# Substitutions in a nanobody against a bacterial nucleotidyl transferase domain protein

The target is a bacterial protein containing a polymerase nucleotidyl transferase domain, and the sequence used may cover only one domain of it.

Target sequence: MSSETRRDEVLAILQQFKDRRGERYGITRIGLFGSVARGDSGPDSDIDVVYETDAPNLFRASHMRQELEEWMGCHVDVIRLRARMNPRLKARIQNEARYVT

Starting nanobody sequence: EVQLVESGGGLVQPGGSLRLSCTASGMIFDDKMMGWYRQAPGNQRELAATINGLGITFYADSVKGRFTISRDKNTVYLQMNSLKPEDTAVYYCHLREILRGGSQAQYWGQGTQVTVSS

Modelled complex:
């Protein structure tokens, strides 16, 4: 109940982030996974974000994570979706991720 | 020290309106995520509305179209229109932020009672 509202809040913020910062970070897709995406979260839960970009850059990724934390008001883990990555994590993302448009 | 002080609660008839205010002190908060949660007796505290430092708002489905969140410097407001008995709850102001070093902080007000009854 309240955890679904938390998920919807986070997705709304993430949608606005993509709309206003997508070009800056080269975002082609961005989504939410983890406990907030599953509805297992409270107001203090960490937020797990997955994204794809046409311009990967480590400094830009770090900046994006910081800005997302400012927008969300809580800790955000940011993962770039890659063809070669930890297979358990990739499977979890594939099963759980909720992408914005 | 960060303190959040709510005001504006009260008793109102169905269909009526109230405007809640929450004033934050102890920091510059115009760039922080703020919001209103509510808790009816016997229920979990639930989100009603949020607004971030960019003015992006979110509303729970149960209040969408009837409640409006806004902010002005130190104060966040919740305009509640077309109130229903099911809106009866204690309303809590909420602020959250990321601190330097990556820690996160969450602050709550004391709550203000809203009662919608004939």
């Amino acid at each position: 109940m309240s955890s679904e509202t938390r998920r919807d809040e986070v997705l709304a913020i993430l949608q606005q982030f993509k709309d206003r910062r997508g070009e800056r970070y080269g975002i082609t897709r961005i989504g939410l996974f983890g406990s907030v995406a599953r509805g297992d979260s409270g107001p203090d839960s960490d937020i797990d974000v997955v994204y794809e970009t046409d311009a990967p850059n480590l400094f830009r990724a770090s900046h994006m994570r910081q800005e997302l934390e400012e927008w969300m008001g809580c800790h955000v883990d940011v993962i770039r979706l890659r063809a070669r990555m930890n297979p358990r994590l990739k499977a979890r993302i594939q099963n759980e991720a909720r992408y914005v448009t | 020290e960060v303190q959040l002080v709510e005001s504006g609660g009260g008793l109102v008839q169905p269909g009526g309106s109230l405007r809640l205010s929450c004033t934050a002190s102890g920091m510059i908060f115009d760039d922080k995520m703020m919001g209103w949660y509510r808790q009816a007796p016997g229920n979990q505290r639930e989100l009603a509305a949020t607004i971030n430092g960019l003015g992006i708002t979110f509303y729970a489905d149960s209040v969408k179209g009837r409640f409006t969140i806004s902010r002005d410097k130190n104060t966040v407001y919740l305009q509640m229109n077309s109130l229903k008995p099911e809106d009866t709850a204690v309303y809590y102001c909420h602020l959250r932020e990321i601190l330097r070093g990556g820690s996160q902080a969450q602050y709550w007000g004391q709550g203000t009672q809203v009662t919608v009854s004939s």

The site spans two helical stretches of the target, T5 to R20 and E69 to M72, along with loop residues M1, D44, D46 and G73 to H75. It mixes charged side chains with nonpolar ones such as A12, I13 and W71. Numbering is sequential along each chain and follows no antibody scheme.

All structures and binding outcomes here are computed rather than measured. Each mutant is made from the running best, initially the starting nanobody, and compared with it.

## 1. Q104Y

The binder is changed by Q104Y in CDR3, and predicted binding is impaired. Q104 hydrogen-bonds to the backbone of target D44 and H75 and rests against C74 and H75. The mutant has no reliable pose, perhaps because a bulky tyrosine cannot reproduce the amide's hydrogen bonds. Q104 stays.

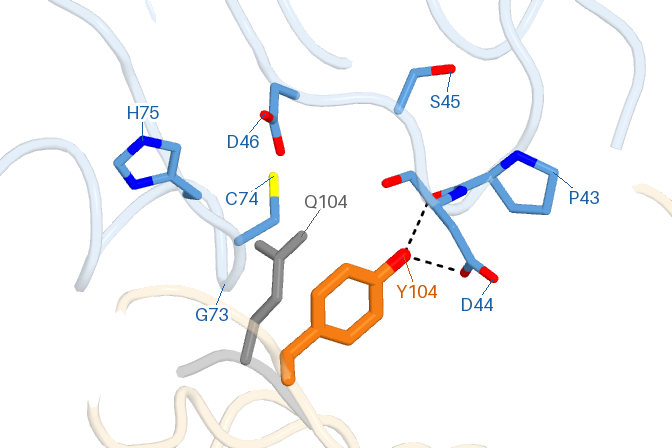
Q104Y near target D44, C74 and H75, with the old side chain gray, the new one orange and target residues blue. Throughout, dashed lines are the polar contacts of just the one model drawn; the text goes by what most predictions agree on, which may be fewer bonds.

## 2. Q106Y

The CDR3 mutant Q106Y is classed as reducing predicted affinity. The glutamine lies against target P43 and D44, whereas the tyrosine mutant cannot be placed with confidence. A rigid ring may fit poorly beside this loop, and the substitution is dropped.

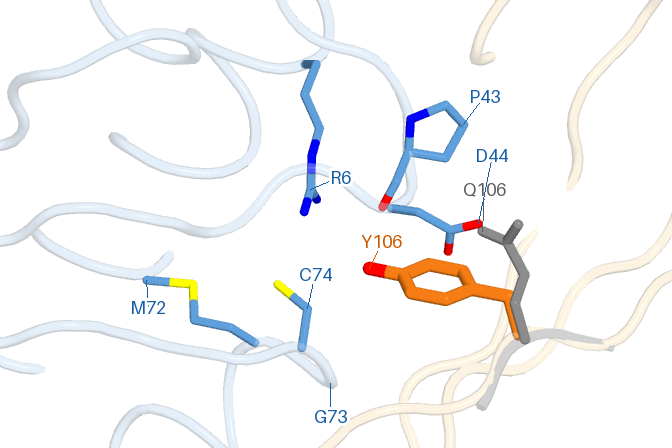
Q106Y laid onto the earlier design's pose, near target P43 and D44.

## 3. L54V

In CDR2, L54V renders the modelled binder far stickier toward the target. Leucine and valine both touch target W71. Elsewhere, the backbone of binder G102 gains a hydrogen bond to target H75, while binder L47 and Q106 lose contact with target E9 and D44, respectively. The shorter side chain may let the nanobody settle differently, although the contacts alone do not explain so large a gain. This mutant becomes the running best.

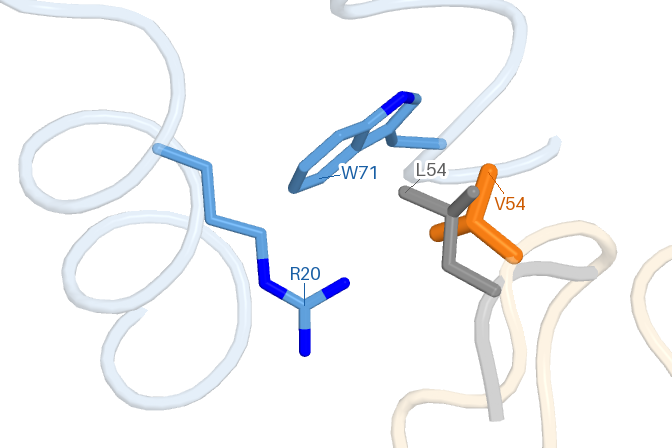
L54V beside target R20 and W71.

## 4. R96K

Following R96K in CDR3, predicted binding is greatly reduced. R96 forms a salt bridge with target E9, hydrogen-bonds to the M72 backbone and touches G73, despite the nearby positive charge of target R6. Lysine keeps the charge but yields no dependable pose, suggesting that arginine's reach and broad guanidinium group matter. R96 is retained.

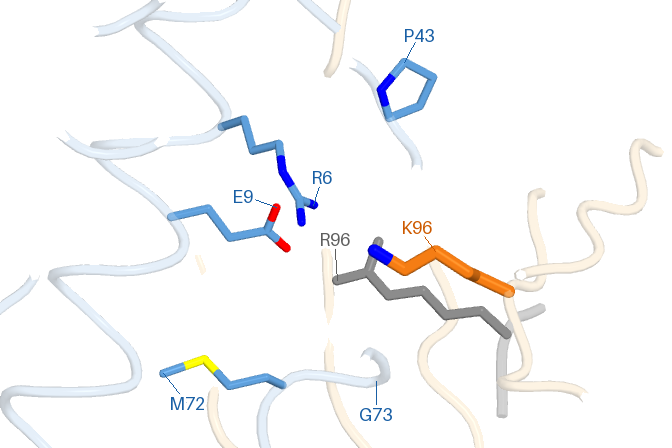
R96K among target R6, E9, M72 and G73.

## 5. F58Q

The binder is changed by F58Q in CDR2, and a large impairment of binding is predicted. F58 lies along the target helix against T5, D8, E9 and A12. With glutamine, the placement becomes uncertain. A polar amide probably cannot replace the broad nonpolar face of the ring, and F58 stays.

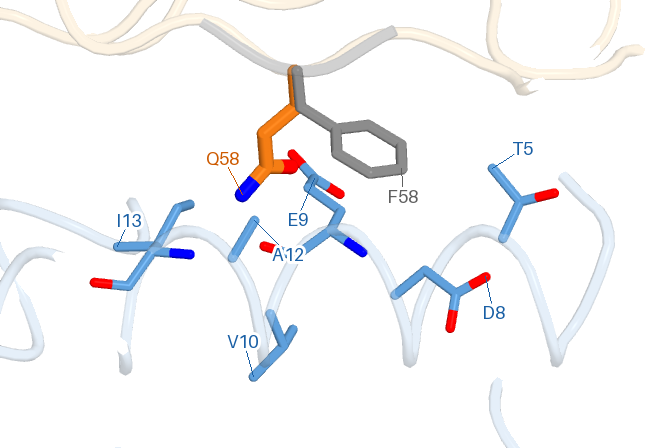
F58Q laid onto the earlier design's pose, near target T5, D8, E9 and A12.

## 6. F58R

Mutant F58R is classed as strongly reducing predicted affinity. Arginine could in principle pair with target D8 or E9, both of which the phenylalanine touches, but no credible pose emerges. Complementary charge apparently does not make up for the ring, so the mutant is set aside.

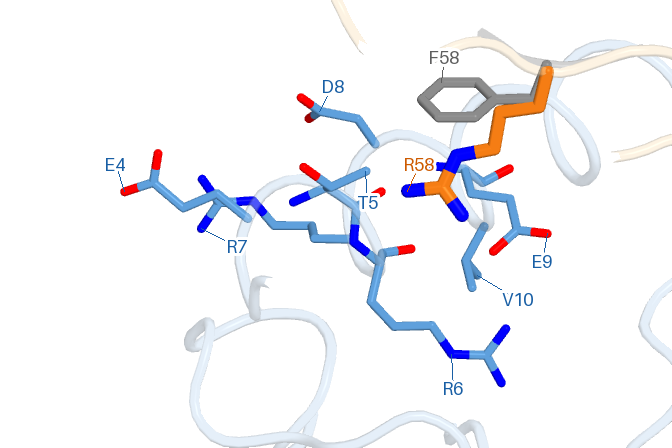
F58R laid onto the earlier design's pose, near target T5, R6, D8 and E9.

## 7. F58V

In the model, F58V renders the binder far less sticky toward the target. Valine is nonpolar but much smaller, and the mutant has no well-defined pose. It is probably too short to cover the target helix from T5 to A12 as phenylalanine does. The running best is unchanged.

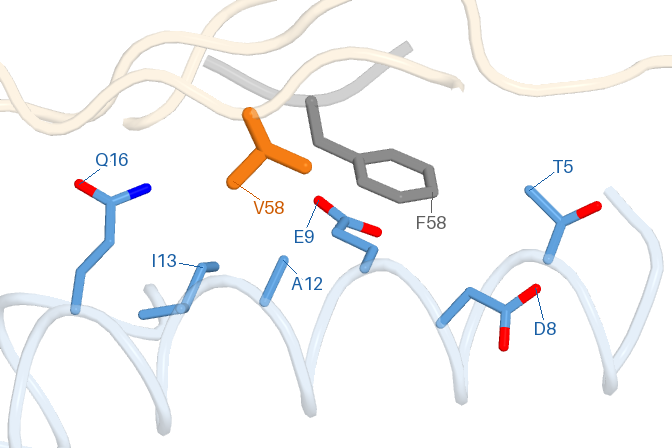
F58V beside target T5, D8, E9 and A12.

## 8. F58M

Following F58M, computed binding is sharply reduced. Methionine is closer to phenylalanine in size, yet the complex again cannot be modelled with confidence. The packing on target T5, D8, E9 and A12 may need a flat, rigid surface that a flexible chain lacks. F58 is kept.

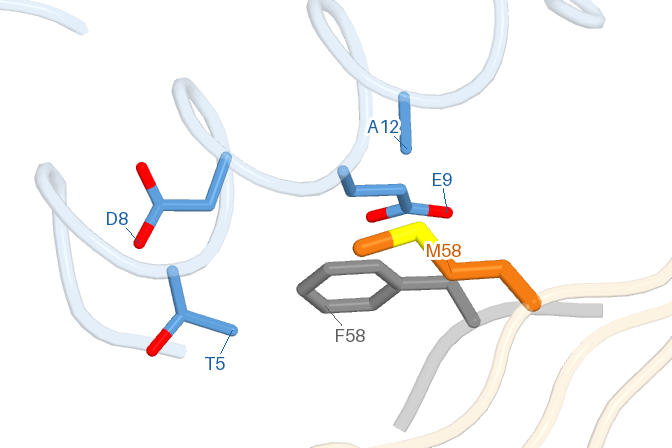
F58M against target T5, D8, E9 and A12.

## 9. I98E

The binder is changed by I98E in CDR3, with a large predicted impairment of binding. In the running best, I98 rests on target G73, C74 and H75, while the mutant has no reliable pose. Glutamate removes nonpolar surface and would bring negative charge near target E69 and E70, and either effect could be responsible. I98 stays.

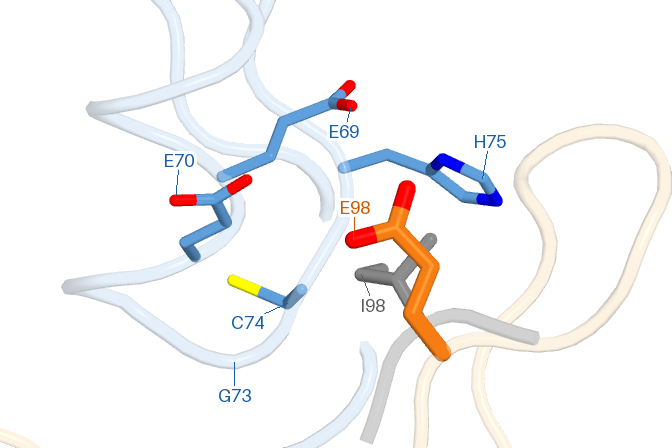
I98E laid onto the earlier design's pose, near target E69, E70, G73, C74 and H75.

## 10. I56L

The CDR2 mutant I56L is classed as reducing predicted affinity. Isoleucine touches target Q16, R20 and W71. Leucine keeps Q16 and W71 but loses R20, and binder L47 loses contact with target M1. Because the two side chains are isomers, shape is the likely cause. The substitution is not carried forward.

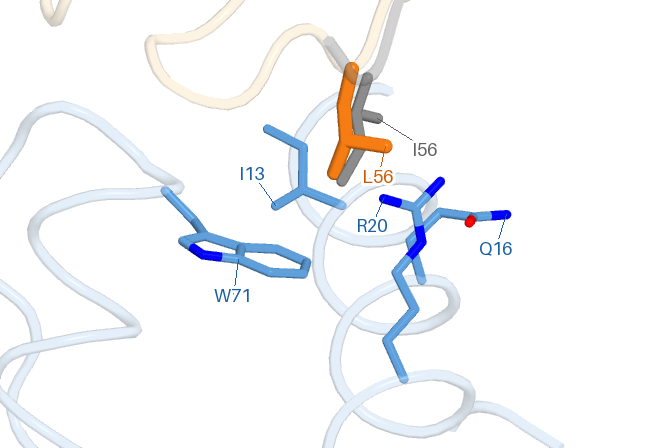
I56L among target I13, Q16, R20 and W71.

## 11. I56V

I56V renders the modelled binder stickier toward the target. Valine also gives up target R20 and keeps Q16 and W71, but it adds contact with I13. Losing R20 is therefore not harmful in every case. A compact side chain branched at the beta carbon seems to sit better against the nonpolar I13 and W71. The running best now carries L54V and I56V.

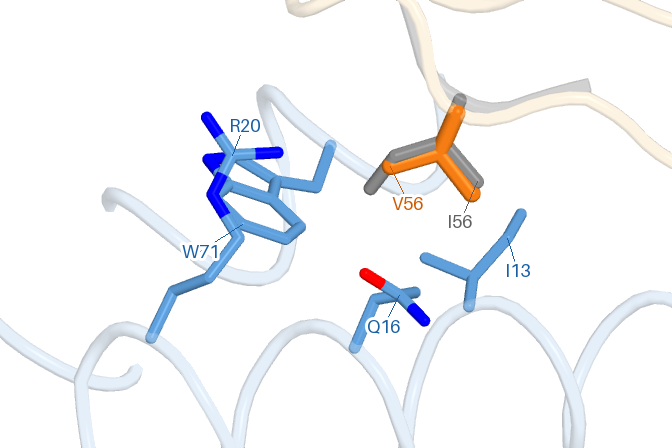
I56V among target I13, Q16, R20 and W71.

## 12. F58L

Following F58L, predicted binding is greatly reduced. In the current running best, F58 covers target T5, D8 and E9, and the leucine mutant cannot be placed reliably. Even a sizeable aliphatic side chain appears to be a poor replacement for the ring. F58 remains.

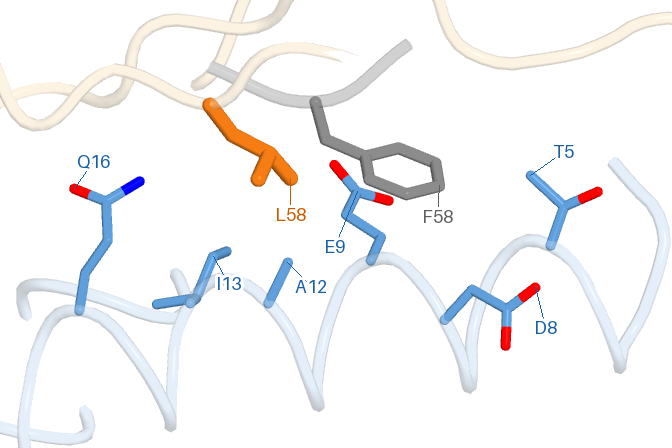
F58L beside target T5, D8, E9 and A12.

## 13. N52E

The binder is changed by N52E in CDR2, and modelled binding is severely impaired. N52 hydrogen-bonds to the backbone of target W71, and the mutant has no dependable pose. Glutamate is longer and cannot donate a hydrogen bond as the amide can, and its charge may also be unwelcome near target E70. N52 is retained.

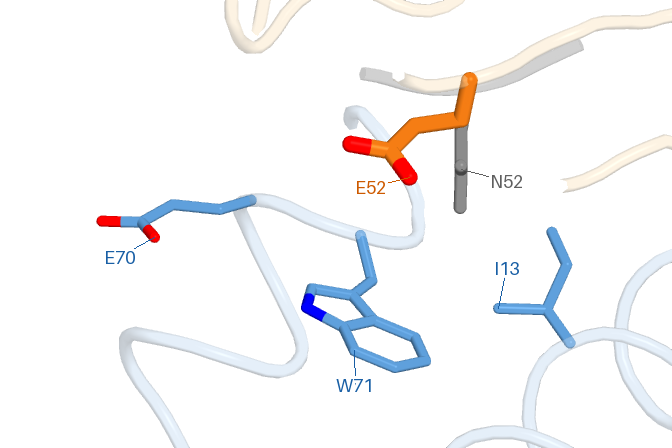
N52E laid onto the earlier design's pose, near target I13, E70 and W71.

## 14. R96I

Mutant R96I is classed as strongly reducing predicted affinity. Isoleucine removes the like-charge pairing with target R6, but it can form neither the salt bridge to E9 nor the hydrogen bond to M72. No credible pose results. Together with R96K, this suggests that both the charge and the geometry of arginine count. R96 stays.

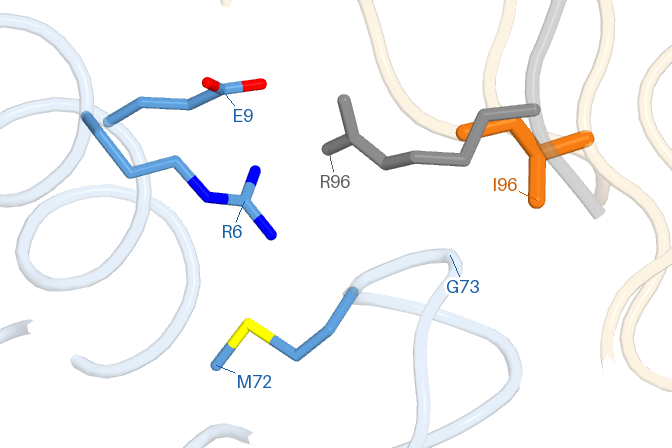
R96I among target R6, E9, M72 and G73.

## 15. V54L

V54L, which restores the original leucine alongside V56, renders the binder far less sticky in the model. Either side chain touches target W71, but in the mutant, binder D61 lies close to the like-charged target D8. The longer side chain may shift the nanobody into a less favorable position. V54 is kept.

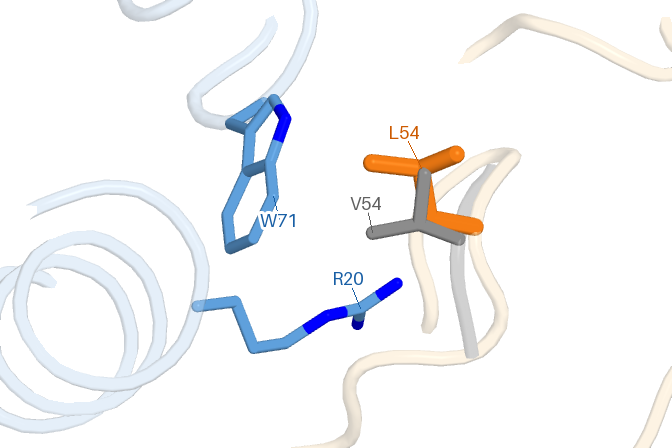
V54L beside target R20 and W71.

## 16. M33V

Following M33V in CDR1, predicted binding is enhanced. Methionine packs against target M72, whereas valine only grazes E70, W71, M72 and G73. Binder Q44 gains a hydrogen bond to the backbone of target M1, binder L47 regains target E9, and binder I98 loses target G73. The benefit may be indirect, with less bulk letting the framework sit closer. M33V joins L54V and I56V in the running best.

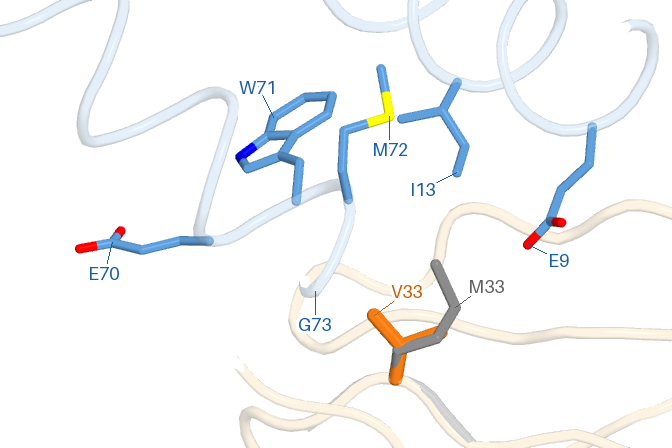
M33V near target E70, W71, M72 and G73.

## 17. V54L

The binder, now carrying V33, is changed by V54L, and predicted binding is impaired. In this background V54 touches target W71 and its backbone hydrogen-bonds to target R20. Leucine keeps the W71 contact but not the hydrogen bond, possibly because its extra length displaces the loop. V54 stays.

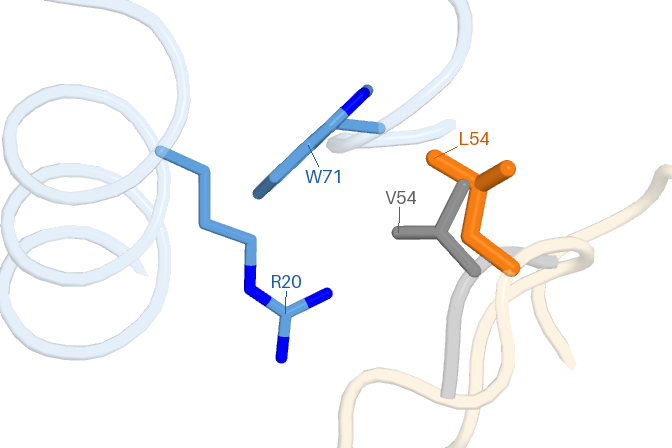
V54L in the V33 background, beside target R20 and W71.

## 18. F58V

Mutant F58V, made in the V33 background, is classed as strongly reducing predicted affinity. This time a pose is obtained, in which valine keeps target E9 and A12 and adds I13 but leaves T5 and D8.

Binder Y37 and the backbone of binder T57 gain hydrogen bonds to target E9 and Q16, respectively, and binder I98 regains target G73. However, binder Q44 loses its hydrogen bond to target M1, and binder L47 loses target T5 and E9. The new contacts apparently do not compensate for uncovering the start of the helix, and F58 is retained.

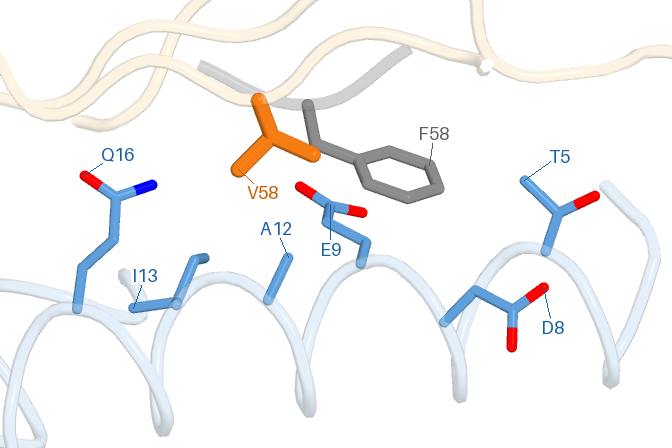
F58V in the V33 background, near target T5, D8, E9, A12 and I13.

## Final design

The best design overall carries M33V, L54V and I56V. It is predicted to bind far better than the starting nanobody, and its interface is modelled with confidence.

Final sequence: EVQLVESGGGLVQPGGSLRLSCTASGMIFDDKVMGWYRQAPGNQRELAATINGVGVTFYADSVKGRFTISRDKNTVYLQMNSLKPEDTAVYYCHLREILRGGSQAQYWGQGTQVTVSS

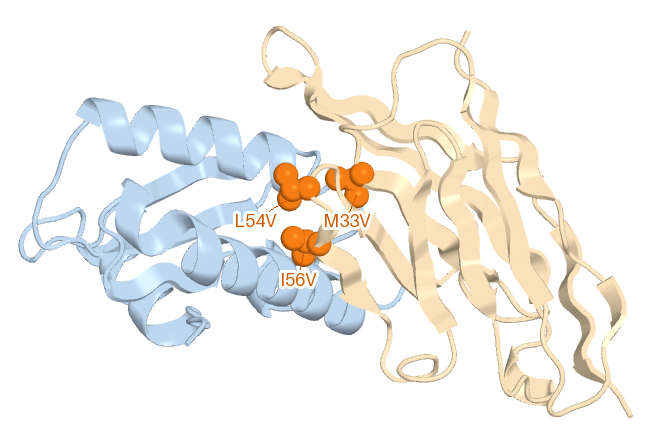
The final complex, with the target pale blue, the binder pale orange and the side chains that differ from the start as orange spheres.

## What the target wants from a binder

The predictions favor phenylalanine at binder position 58, covering target T5, D8, E9 and A12. Polar, charged and aliphatic replacements all fare much worse, though no other aromatic residue is tested. They also favor arginine at binder position 96, linking target E9 to the M72 backbone.

Around target I13, W71 and M72, the predictions favor compact nonpolar side chains, with valine at binder positions 33, 54 and 56. Along the target backbone they favor the neutral amides of binder N52, at W71, and Q104, at D44 and H75. They also favor keeping the nonpolar binder I98 against target C74 and H75. Binder Y37, Q44, R45, L47 and T50 add modelled contacts to target M1, T5 and E9, but are not varied.

On these predictions, a binder should avoid glutamate at 52 or 98, tyrosine at 104 or 106, leucine at 54 or 56, and the loss of either the ring at 58 or the guanidinium group at 96.